# A nanobody against a Sphingobacterium lumazine-binding protein

The nanobody covers a mixed surface on this Sphingobacterium lumazine-binding protein: one face of a helix, the neighboring strands, and loops in which aromatic rings lie among asparagines and aspartates. All three of its binding loops, CDR1, CDR2 and CDR3, reach the target.

Target sequence: MILNTYLEAVTVGSIDLNKFLFADDFQYSNVNNNDRAGKKEYIKFLKANKGNKYDCRSSYEILSQDGKVCVAKATMAFDNFTRVDYITLNQGKDGWKVSKVETTYP

Starting binder: QVQLVESGGGLVQAGDSLRLSCAASGLTIGLYDMGWFRQAPGREREFVASILAFGHITYGTDSVKGRFAISRDNAKNTMYLQMNSLKPEDTAVYYCAAGAGSSRASSWRYWGQGTQVTVSS

A model of the two together, with the target as the first chain:
């Protein structure tokens, strides 16, 4: 599932491929501080951290799925903080792609 | 190829302030999780603070959280640790690190050589 691929890219730094994971209009934001990045910048971040494994427990759950839109919540629990990504996926002609990630630190 | 160089350490009296710098080369600090650790003689390396690639900040203890401030300047490719109200127990070698976000020292990929901070009473 594309969510497992996303989590692996973020937590293990194993992104070998993948502008196909993200929609062309992809946007990332850190909701707590309003930092934002587009597709190119977020992929640059993932590439720079290739091989850097996060020391966290990760999981996800599907929050909603309405036709061609899916929203999931990914949780990355570290020793001293938790990162939560709200992930929006859209199904287009080329399959499902991640179109938005909104990170919070509850 | 990757190099982290700490500076700004020294001998100070209790109550003083110091600002440590970590200058990076071979990596762009804005793309990495960055952190500070410290090690006193006979002790394990201790997590002090981190600033994540997209700006989330964590501190190791409540004592540090109220007195120390981590920051970075992406234009200068440099991370900082502002240390206020220093106490003798803050005496340690301070290390900067890059490549994780964890409070566990073993998780971090890149390390500096350290700068000594000594706080006399």
């Amino acid at each position: 599932m594309i969510l497992n691929t996303y989590l692996e890219a973020v937590t293990v730094g194993s992104i070998d491929l993948n502008k196909f994971l993200f929609a062309d209009d992809f946007q990332y934001s850190n909701v707590n501080n309003n930092d934002r990045a587009g597709k190119k910048e977020y992929i640059k971040f993932l590439k720079a951290n290739k091989g850097n494994k996060y020391d966290c427990r990760s999981s996800y759950e599907i929050l909603s799925q309405d036709g061609k839109v899916c929203v999931a919540k990914a949780t990355m629990a570290f020793d001293n903080f938790t990162r939560v990504d709200y992930i929006t996926l859209n199904q287009g002609k080329d399959g499902w792609k991640v179109s938005k990630v909104e990170t919070t630190y509850p | 190829q990757v190099q982290l160089v700490e500076s700004g350490g020294g001998l100070v009296q209790a109550g003083d302030s110091l600002r440590l710098s970590c200058a990076a080369s071979g990596l762009t600090i804005g793309l990495y999780d960055m952190g500070w650790f410290r090690q006193a003689p006979g002790r394990e390396r201790e997590f002090v603070a981190s600033i994540l690639a997209f700006g989330h900040i964590t501190y190791g203890t409540d004592s540090v959280k109220g007195r120390f401030a981590i920051s970075r300047d992406n234009a200068k490719n440099t991370m900082y640790l502002q240390m206020n109200s220093l106490k003798p127990e803050d005496t340690a070698v301070y290390y900067c690190a890059a490549g994780a976000g964890s409070s566990r020292a073993s998780s971090w990929r890149y390390w500096g050589q350290g700068t000594q901070v000594t706080v006399s009473s």

Every structure and every effect on binding described here is computed, not measured. Residues are numbered sequentially along each chain, without an antibody numbering scheme. Each variant is built from and compared with the working design, the best binder so far.

## 1. Tyr32→Phe

If you make Tyr32→Phe in this binder, predicted binding goes up. This CDR1 ring rests against target Ala48 and Asn49, and phenylalanine keeps that fit while giving up a hydrogen bond to the Ala48 backbone. Perhaps that bond does not repay the cost of stripping water from the hydroxyl. Phe32 is carried forward.

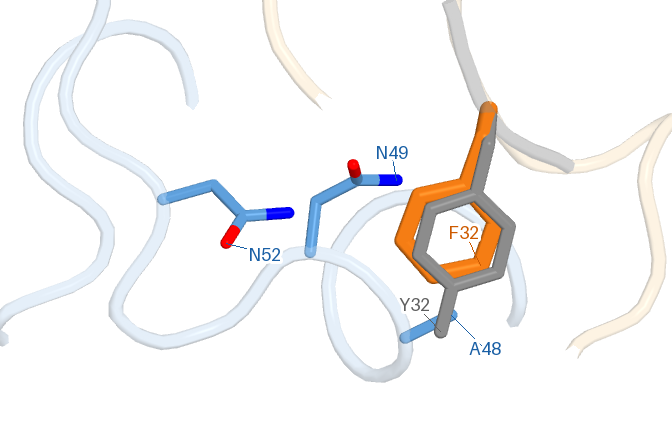
Tyr32→Phe, with the old side chain in gray, the new one in orange, and target Ala48, Asn49 and Asn52 in blue. Throughout, dashed lines are the polar contacts of just the one model drawn; the text follows the consensus of the predictions, so the two can differ.

## 2. Gly55→Asn

Gly55→Asn versus the working design: the predicted advantage goes to the variant. The CDR2 glycine only grazes the target, whereas asparagine brings a backbone hydrogen bond to target Asn33 and a side-chain bond to target Asp35. An amide donor plausibly suits this acidic partner. Asn55 stays.

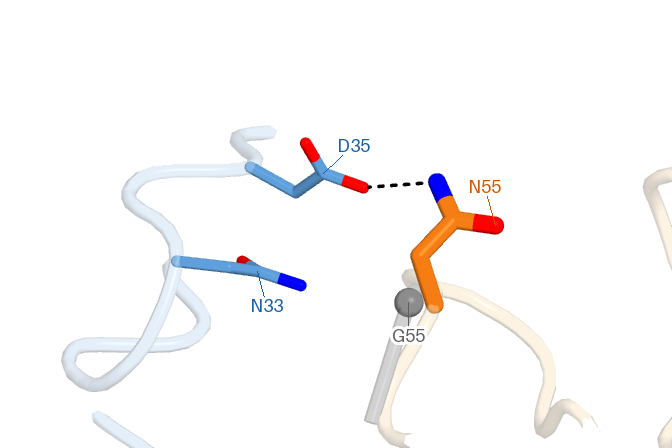
Gly55→Asn beside target Asn33 and Asp35.

## 3. Thr58→Val/Tyr59→Asn

The Thr58→Val/Tyr59→Asn variant's affinity is estimated to be higher than the working design's. In CDR2, valine leans on target Phe81 as threonine does, and position 59 makes no lasting contact either way. A fully nonpolar side chain may suit the ring better, but neither replacement can be credited alone. Both are kept.

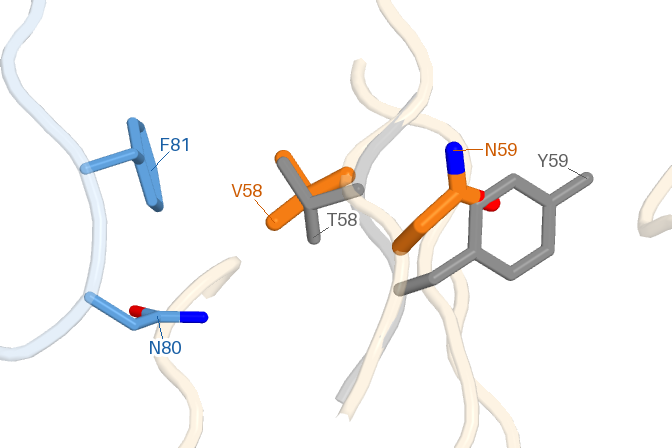
Thr58→Val/Tyr59→Asn, with target Asn80 and Phe81.

## 4. Leu31→Lys/Phe54→Tyr/Ala100→Val/Ser102→Leu

Across the binding loops, Leu31→Lys/Phe54→Tyr/Ala100→Val/Ser102→Leu is predicted to strongly disfavor binding. The variant cannot be placed reliably, so its contacts are unknown. Binder Leu31 and Phe54 normally meet target Phe45, where added polarity may be costly, while the larger CDR3 side chains may crowd target Phe78. None is kept.

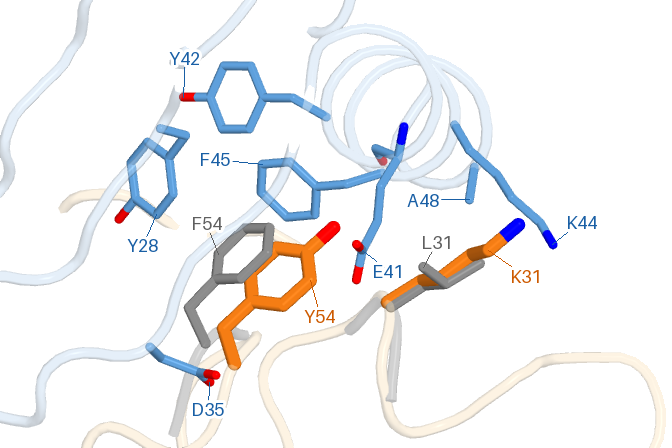
Phe54→Tyr and Leu31→Lys laid onto the earlier pose, near target Tyr28, Tyr42, Lys44 and Phe45.

## 5. Asp33→Asn

Taken on its own, Asp33→Asn appears neutral for predicted binding. This CDR1 position loses its hydrogen bond to target Tyr54 and now only brushes that residue, suggesting that the bond contributes little overall. The working design keeps Asp33.

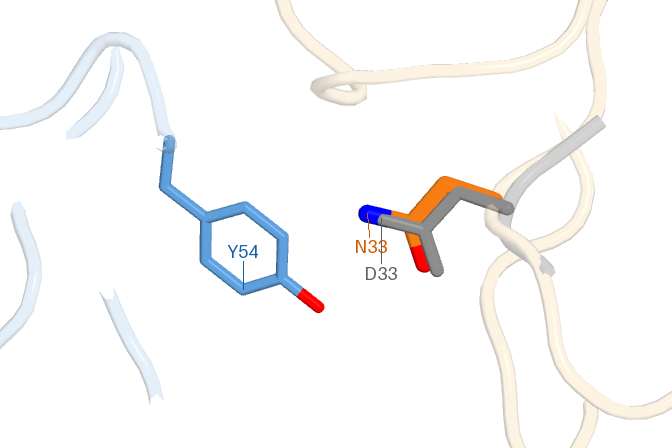
Asp33→Asn beside target Tyr54.

## 6. Val58→Glu/Gly99→Ala/Ala100→Pro/Ser103→Thr

If you make Val58→Glu/Gly99→Ala/Ala100→Pro/Ser103→Thr, predicted binding drops steeply. No dependable complex emerges. Glutamate would put a charge against target Phe81, and the CDR3 replacements could disturb the hydrogen bonds from binder Ser103 to target Asp79 and Asn80. These possibilities cannot be separated, and the variant is dropped.

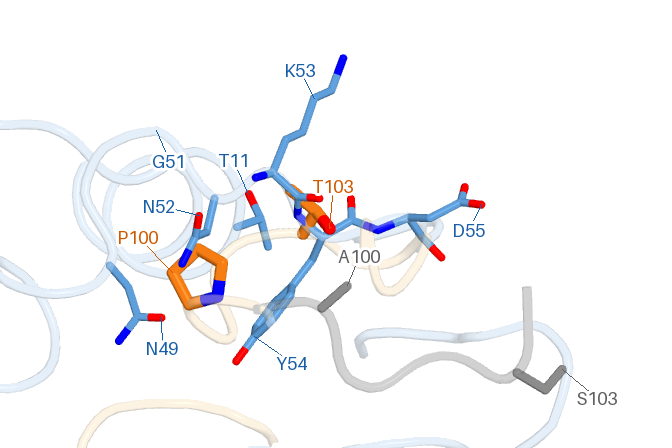
Ser103→Thr and Ala100→Pro laid onto the earlier pose, with target Asn52, Tyr54 and Asp55.

## 7. Leu31→Met/Phe54→Leu

Leu31→Met/Phe54→Leu versus the working design: a large predicted advantage to the working design. In CDR2, Phe54 nestles among target Tyr28, Ala37, Tyr42 and Phe45. Leucine keeps the backbone hydrogen bonds but no longer reaches Ala37 or Tyr42.

Binder Met31 also loses target Phe45, and binder Asp33 loses its bond to target Tyr54, although binder Asn55 gains packing against target Asp35. Poorer filling of the aromatic patch is a likely cause. Neither replacement is kept.

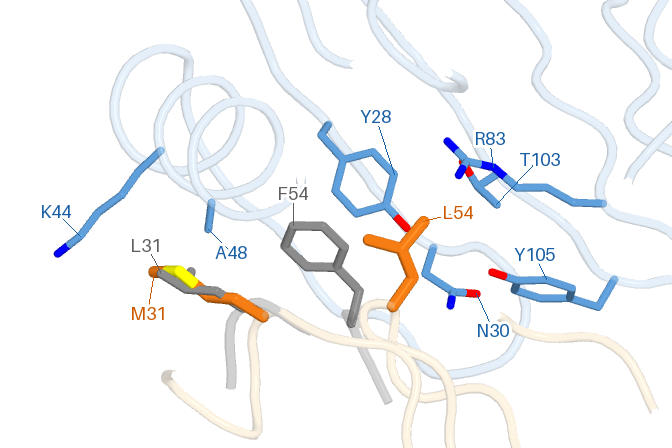
Phe54→Leu and Leu31→Met, with target Tyr28, Asn30, Lys44 and Ala48.

## 8. Leu52→Ile

The Leu52→Ile variant's affinity is estimated to be lower than the working design's. Both isomers lie against target Phe81 and Tyr105 from CDR2, so the contacts do not explain the loss. The binder keeps Leu52.

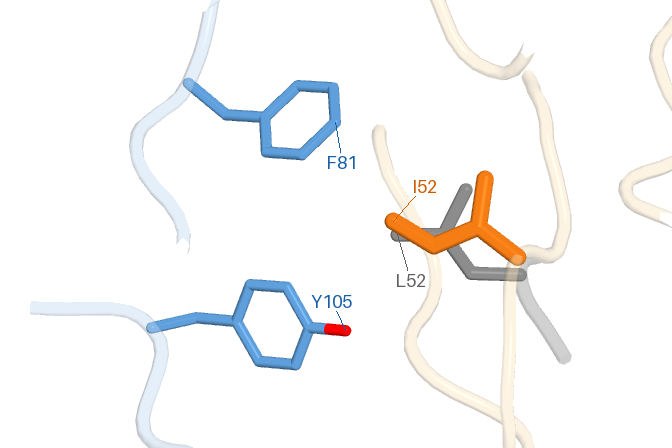
Leu52→Ile beside target Phe81 and Tyr105.

## 9. Leu31→Tyr/Ala53→Pro

Within CDR1 and CDR2, Leu31→Tyr/Ala53→Pro has a roughly neutral influence on predicted binding. Tyrosine keeps leucine's contacts along the target helix and extends to hydrogen-bond with its Glu41. Proline, like alanine, touches target Phe45.

Elsewhere, binder Ala100 meets target Tyr54 and binder Ser102 bonds to target Asp55, but binder Asp33 loses its hydrogen bond. The added contacts bring no clear gain, and the working design stands.

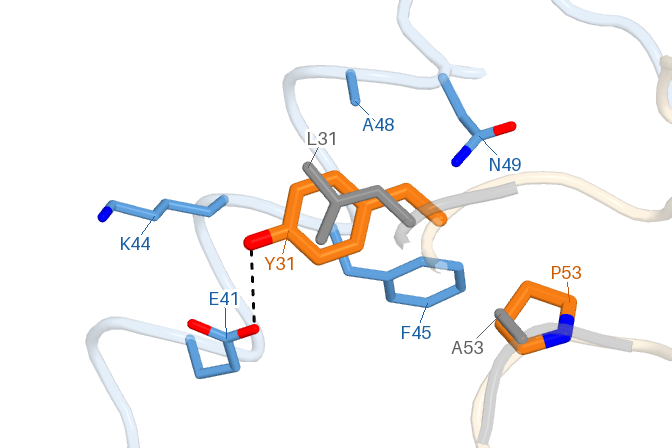
Leu31→Tyr/Ala53→Pro, with target Glu41, Lys44, Phe45 and Ala48.

## 10. Phe54→Gly/Ala100→Pro

Taken as a pair, Phe54→Gly/Ala100→Pro appears to weaken predicted binding greatly. Glycine has no side chain to offer the aromatic patch, and the binder shifts. Its Leu31 leaves target Lys44, Ala48 and Asn49 for Tyr28 and Ala37, former partners of the missing ring. Binder Pro100 touches target Asn52 and Tyr54. Losing the ring probably drives the rearrangement, though proline may contribute. The variant is set aside.

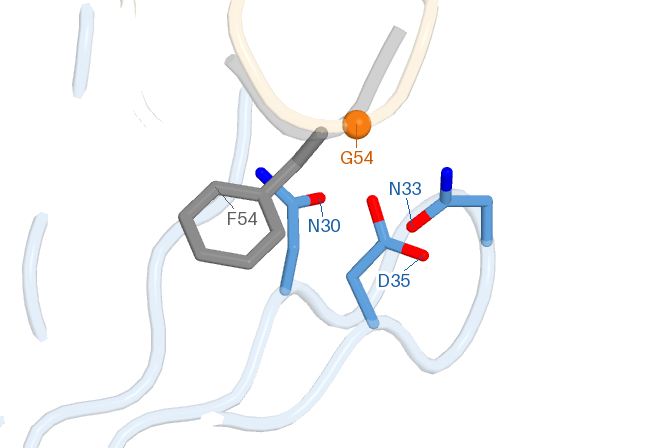
Phe54→Gly, with the old binder laid onto the new pose near target Asn30, Asn33 and Asp35.

## 11. Leu31→Tyr/Asp33→Asn/Leu52→Ile/Ala53→Pro

If you make Leu31→Tyr/Asp33→Asn/Leu52→Ile/Ala53→Pro, predicted binding goes up. In CDR1, Tyr31 reaches target Glu41, and Asn33 rests against target Tyr54 instead of bonding to it. In CDR2, Ile52 keeps target Phe81 but releases Tyr105, which now hydrogen-bonds to the backbone of binder Pro53.

Binder Gly99 and Ala100 gain backbone hydrogen bonds to target Asn52 and Asp55, respectively. Target Asn52 also meets binder Phe32 and loses its bond to binder Arg109.

These replacements are neutral or harmful in variants 5, 8 and 9, so their joint benefit suggests that the loops settle cooperatively. All four enter the working design.

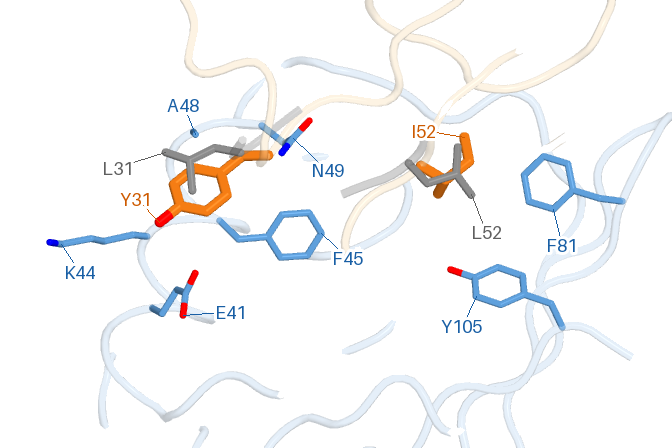
Leu31→Tyr and Leu52→Ile, with target Glu41, Phe45, Phe81 and Tyr105.

## 12. Tyr31→Leu/Phe32→Glu/Ser102→Tyr/Ser103→Thr

Tyr31→Leu/Phe32→Glu/Ser102→Tyr/Ser103→Thr versus the working design: predicted binding heavily favors the working design. The variant's placement is too uncertain to read contacts from. Glutamate replaces a ring lying on target Ala48, and both CDR3 serines, which bond to target Asp55 and Asp79, give way to bulkier residues. Any of these could matter, and nothing is carried forward.

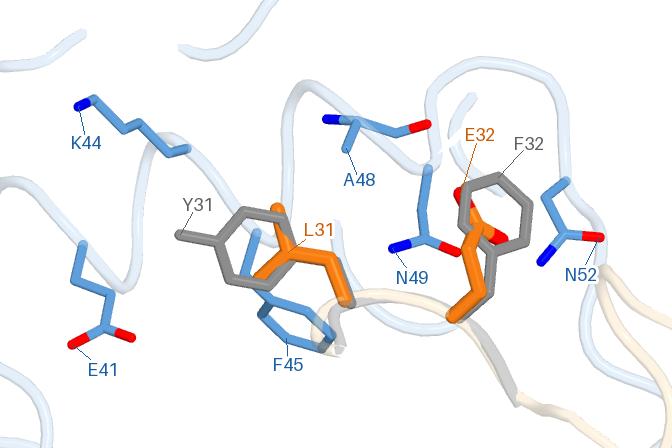
Tyr31→Leu and Phe32→Glu laid onto the earlier pose, near target Phe45, Ala48, Asn49 and Asn52.

## 13. Tyr31→Ser

The Tyr31→Ser variant's affinity is estimated to be close to the working design's. Serine gives up the packing against target Glu41, Lys44, Phe45 and Ala48, keeping only the backbone hydrogen bond to Asn49. That packing looks extensive but apparently adds little here. The binder retains Tyr31.

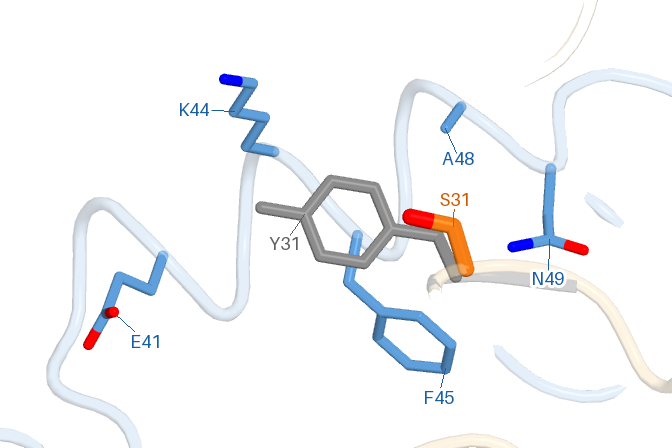
Tyr31→Ser beside target Glu41, Lys44, Phe45, Ala48 and Asn49.

## 14. Gly99→Leu

Within CDR3, Gly99→Leu is predicted to disfavor binding. Leucine presses against target Asn52 in place of glycine's backbone hydrogen bond. Binder Phe32, Asn33 and Arg109 also lose their respective contacts with target Asn52, Tyr54 and Gly51, as though the added bulk pries the surfaces apart. Gly99 stays.

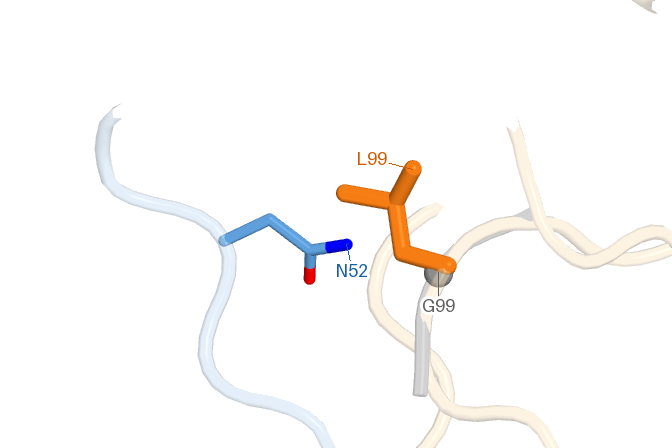
Gly99→Leu beside target Asn52.

## 15. Tyr31→Val/Gly99→Phe/Ser102→Lys/Ser103→Asp

Taken together, Tyr31→Val/Gly99→Phe/Ser102→Lys/Ser103→Asp appears very unfavorable for predicted binding. With no trustworthy arrangement of the complex, explanations are tentative. Phenylalanine adds bulk where leucine is already costly, lysine removes the hydroxyl that bonds to target Asp55, and aspartate would face the like charge of target Asp79. The working design is unchanged.

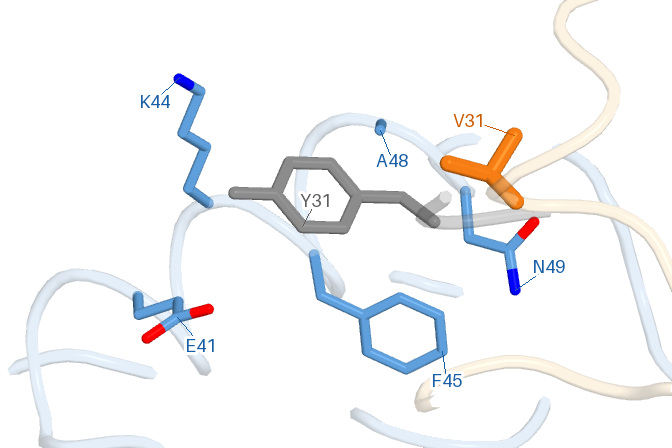
Tyr31→Val, with target Glu41, Lys44, Phe45 and Ala48.

## 16. Tyr31→Ile/Ser102→Asp

If you make Tyr31→Ile/Ser102→Asp, predicted binding falls sharply. Isoleucine preserves most contacts with the target helix. Aspartate, however, trades serine's hydrogen bond for a negative charge close to target Asp55 and Asp79. Among other shifts, binder Phe32 and Gly99 lose their hold on target Asn52. Since position 31 tolerates even serine, repulsion is the likelier cause. Neither replacement is adopted.

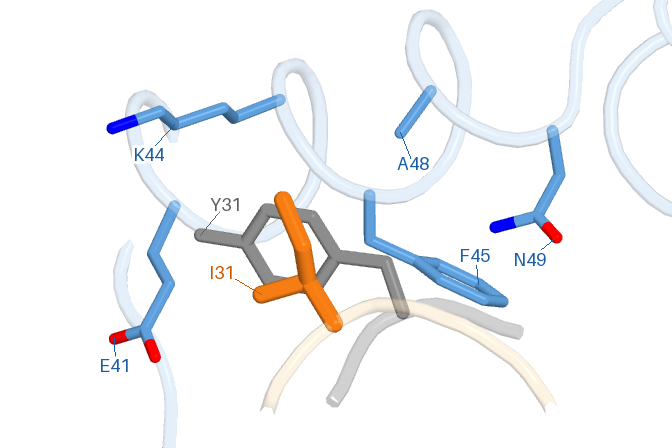
Tyr31→Ile, with target Lys44, Phe45, Ala48 and Asn49.

## 17. Ser102→Thr

Ser102→Thr versus the working design: a large predicted advantage to the working design. Threonine touches target Asp55, Phe78 and Asp79 but lacks serine's hydrogen bond to Asp55. Target Tyr54 also exchanges its contact with binder Asn33 for one with Ala100. The extra methyl group may keep the hydroxyl from aligning in a tight space. Ser102 stays.

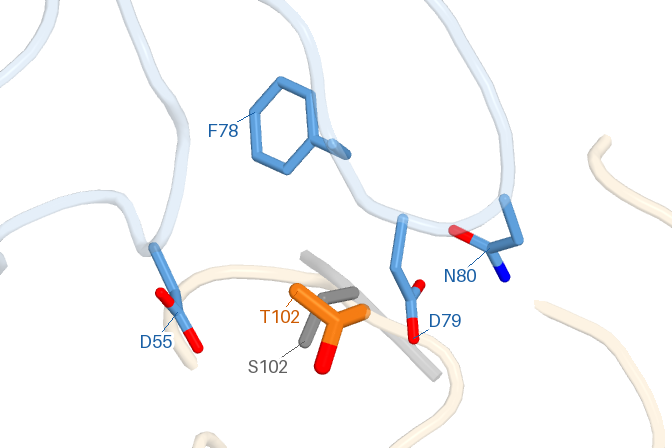
Ser102→Thr among target Asp55, Phe78, Asp79 and Asn80.

## What this target wants from a binder

The best design overall is variant 11, predicted to bind far better than the start. It carries Leu31→Tyr/Tyr32→Phe/Asp33→Asn/Leu52→Ile/Ala53→Pro/Gly55→Asn/Thr58→Val/Tyr59→Asn.

Final binder: QVQLVESGGGLVQAGDSLRLSCAASGLTIGYFNMGWFRQAPGREREFVASIIPFNHIVNGTDSVKGRFAISRDNAKNTMYLQMNSLKPEDTAVYYCAAGAGSSRASSWRYWGQGTQVTVSS

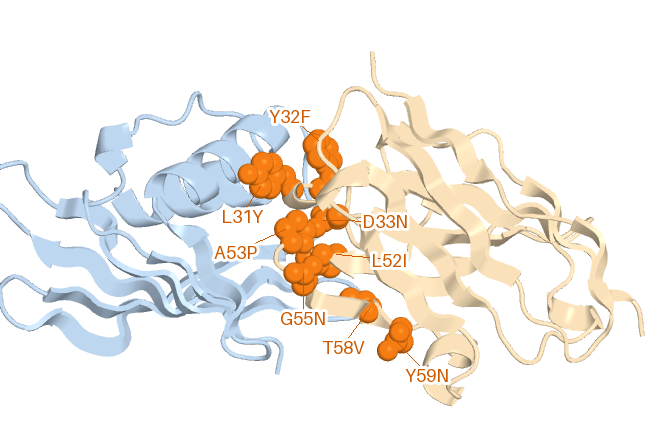
The final complex, with the target in pale blue, the binder in pale orange, and side chains that differ from the start as orange spheres.

The predictions favor nonpolar cover for the target's helix and aromatic rings: binder Phe54 among target Tyr28, Tyr42 and Phe45, binder Phe32 over target Ala48, and binder Ile52 and Val58 against target Phe81. Alongside, binder Asn55 supplies hydrogen bonds to target Asn33 and Asp35. Binder position 31 accepts quite different side chains, and the replacements at 31, 33, 52 and 53 show a benefit only when combined.

In CDR3, the predictions favor small residues that hydrogen-bond at close range: Gly99 to target Asn52, and Ser102 to target Asp55. Binder Ser103 bonds to target Asp79 and binder Arg104 forms a salt bridge with target Asp55, though neither is tested alone. The changes to avoid are added bulk at binder positions 99 and 102 and, judging from combined replacements, negative charge near the target's Asp55 and Asp79 or loss of the binder's Phe54 ring.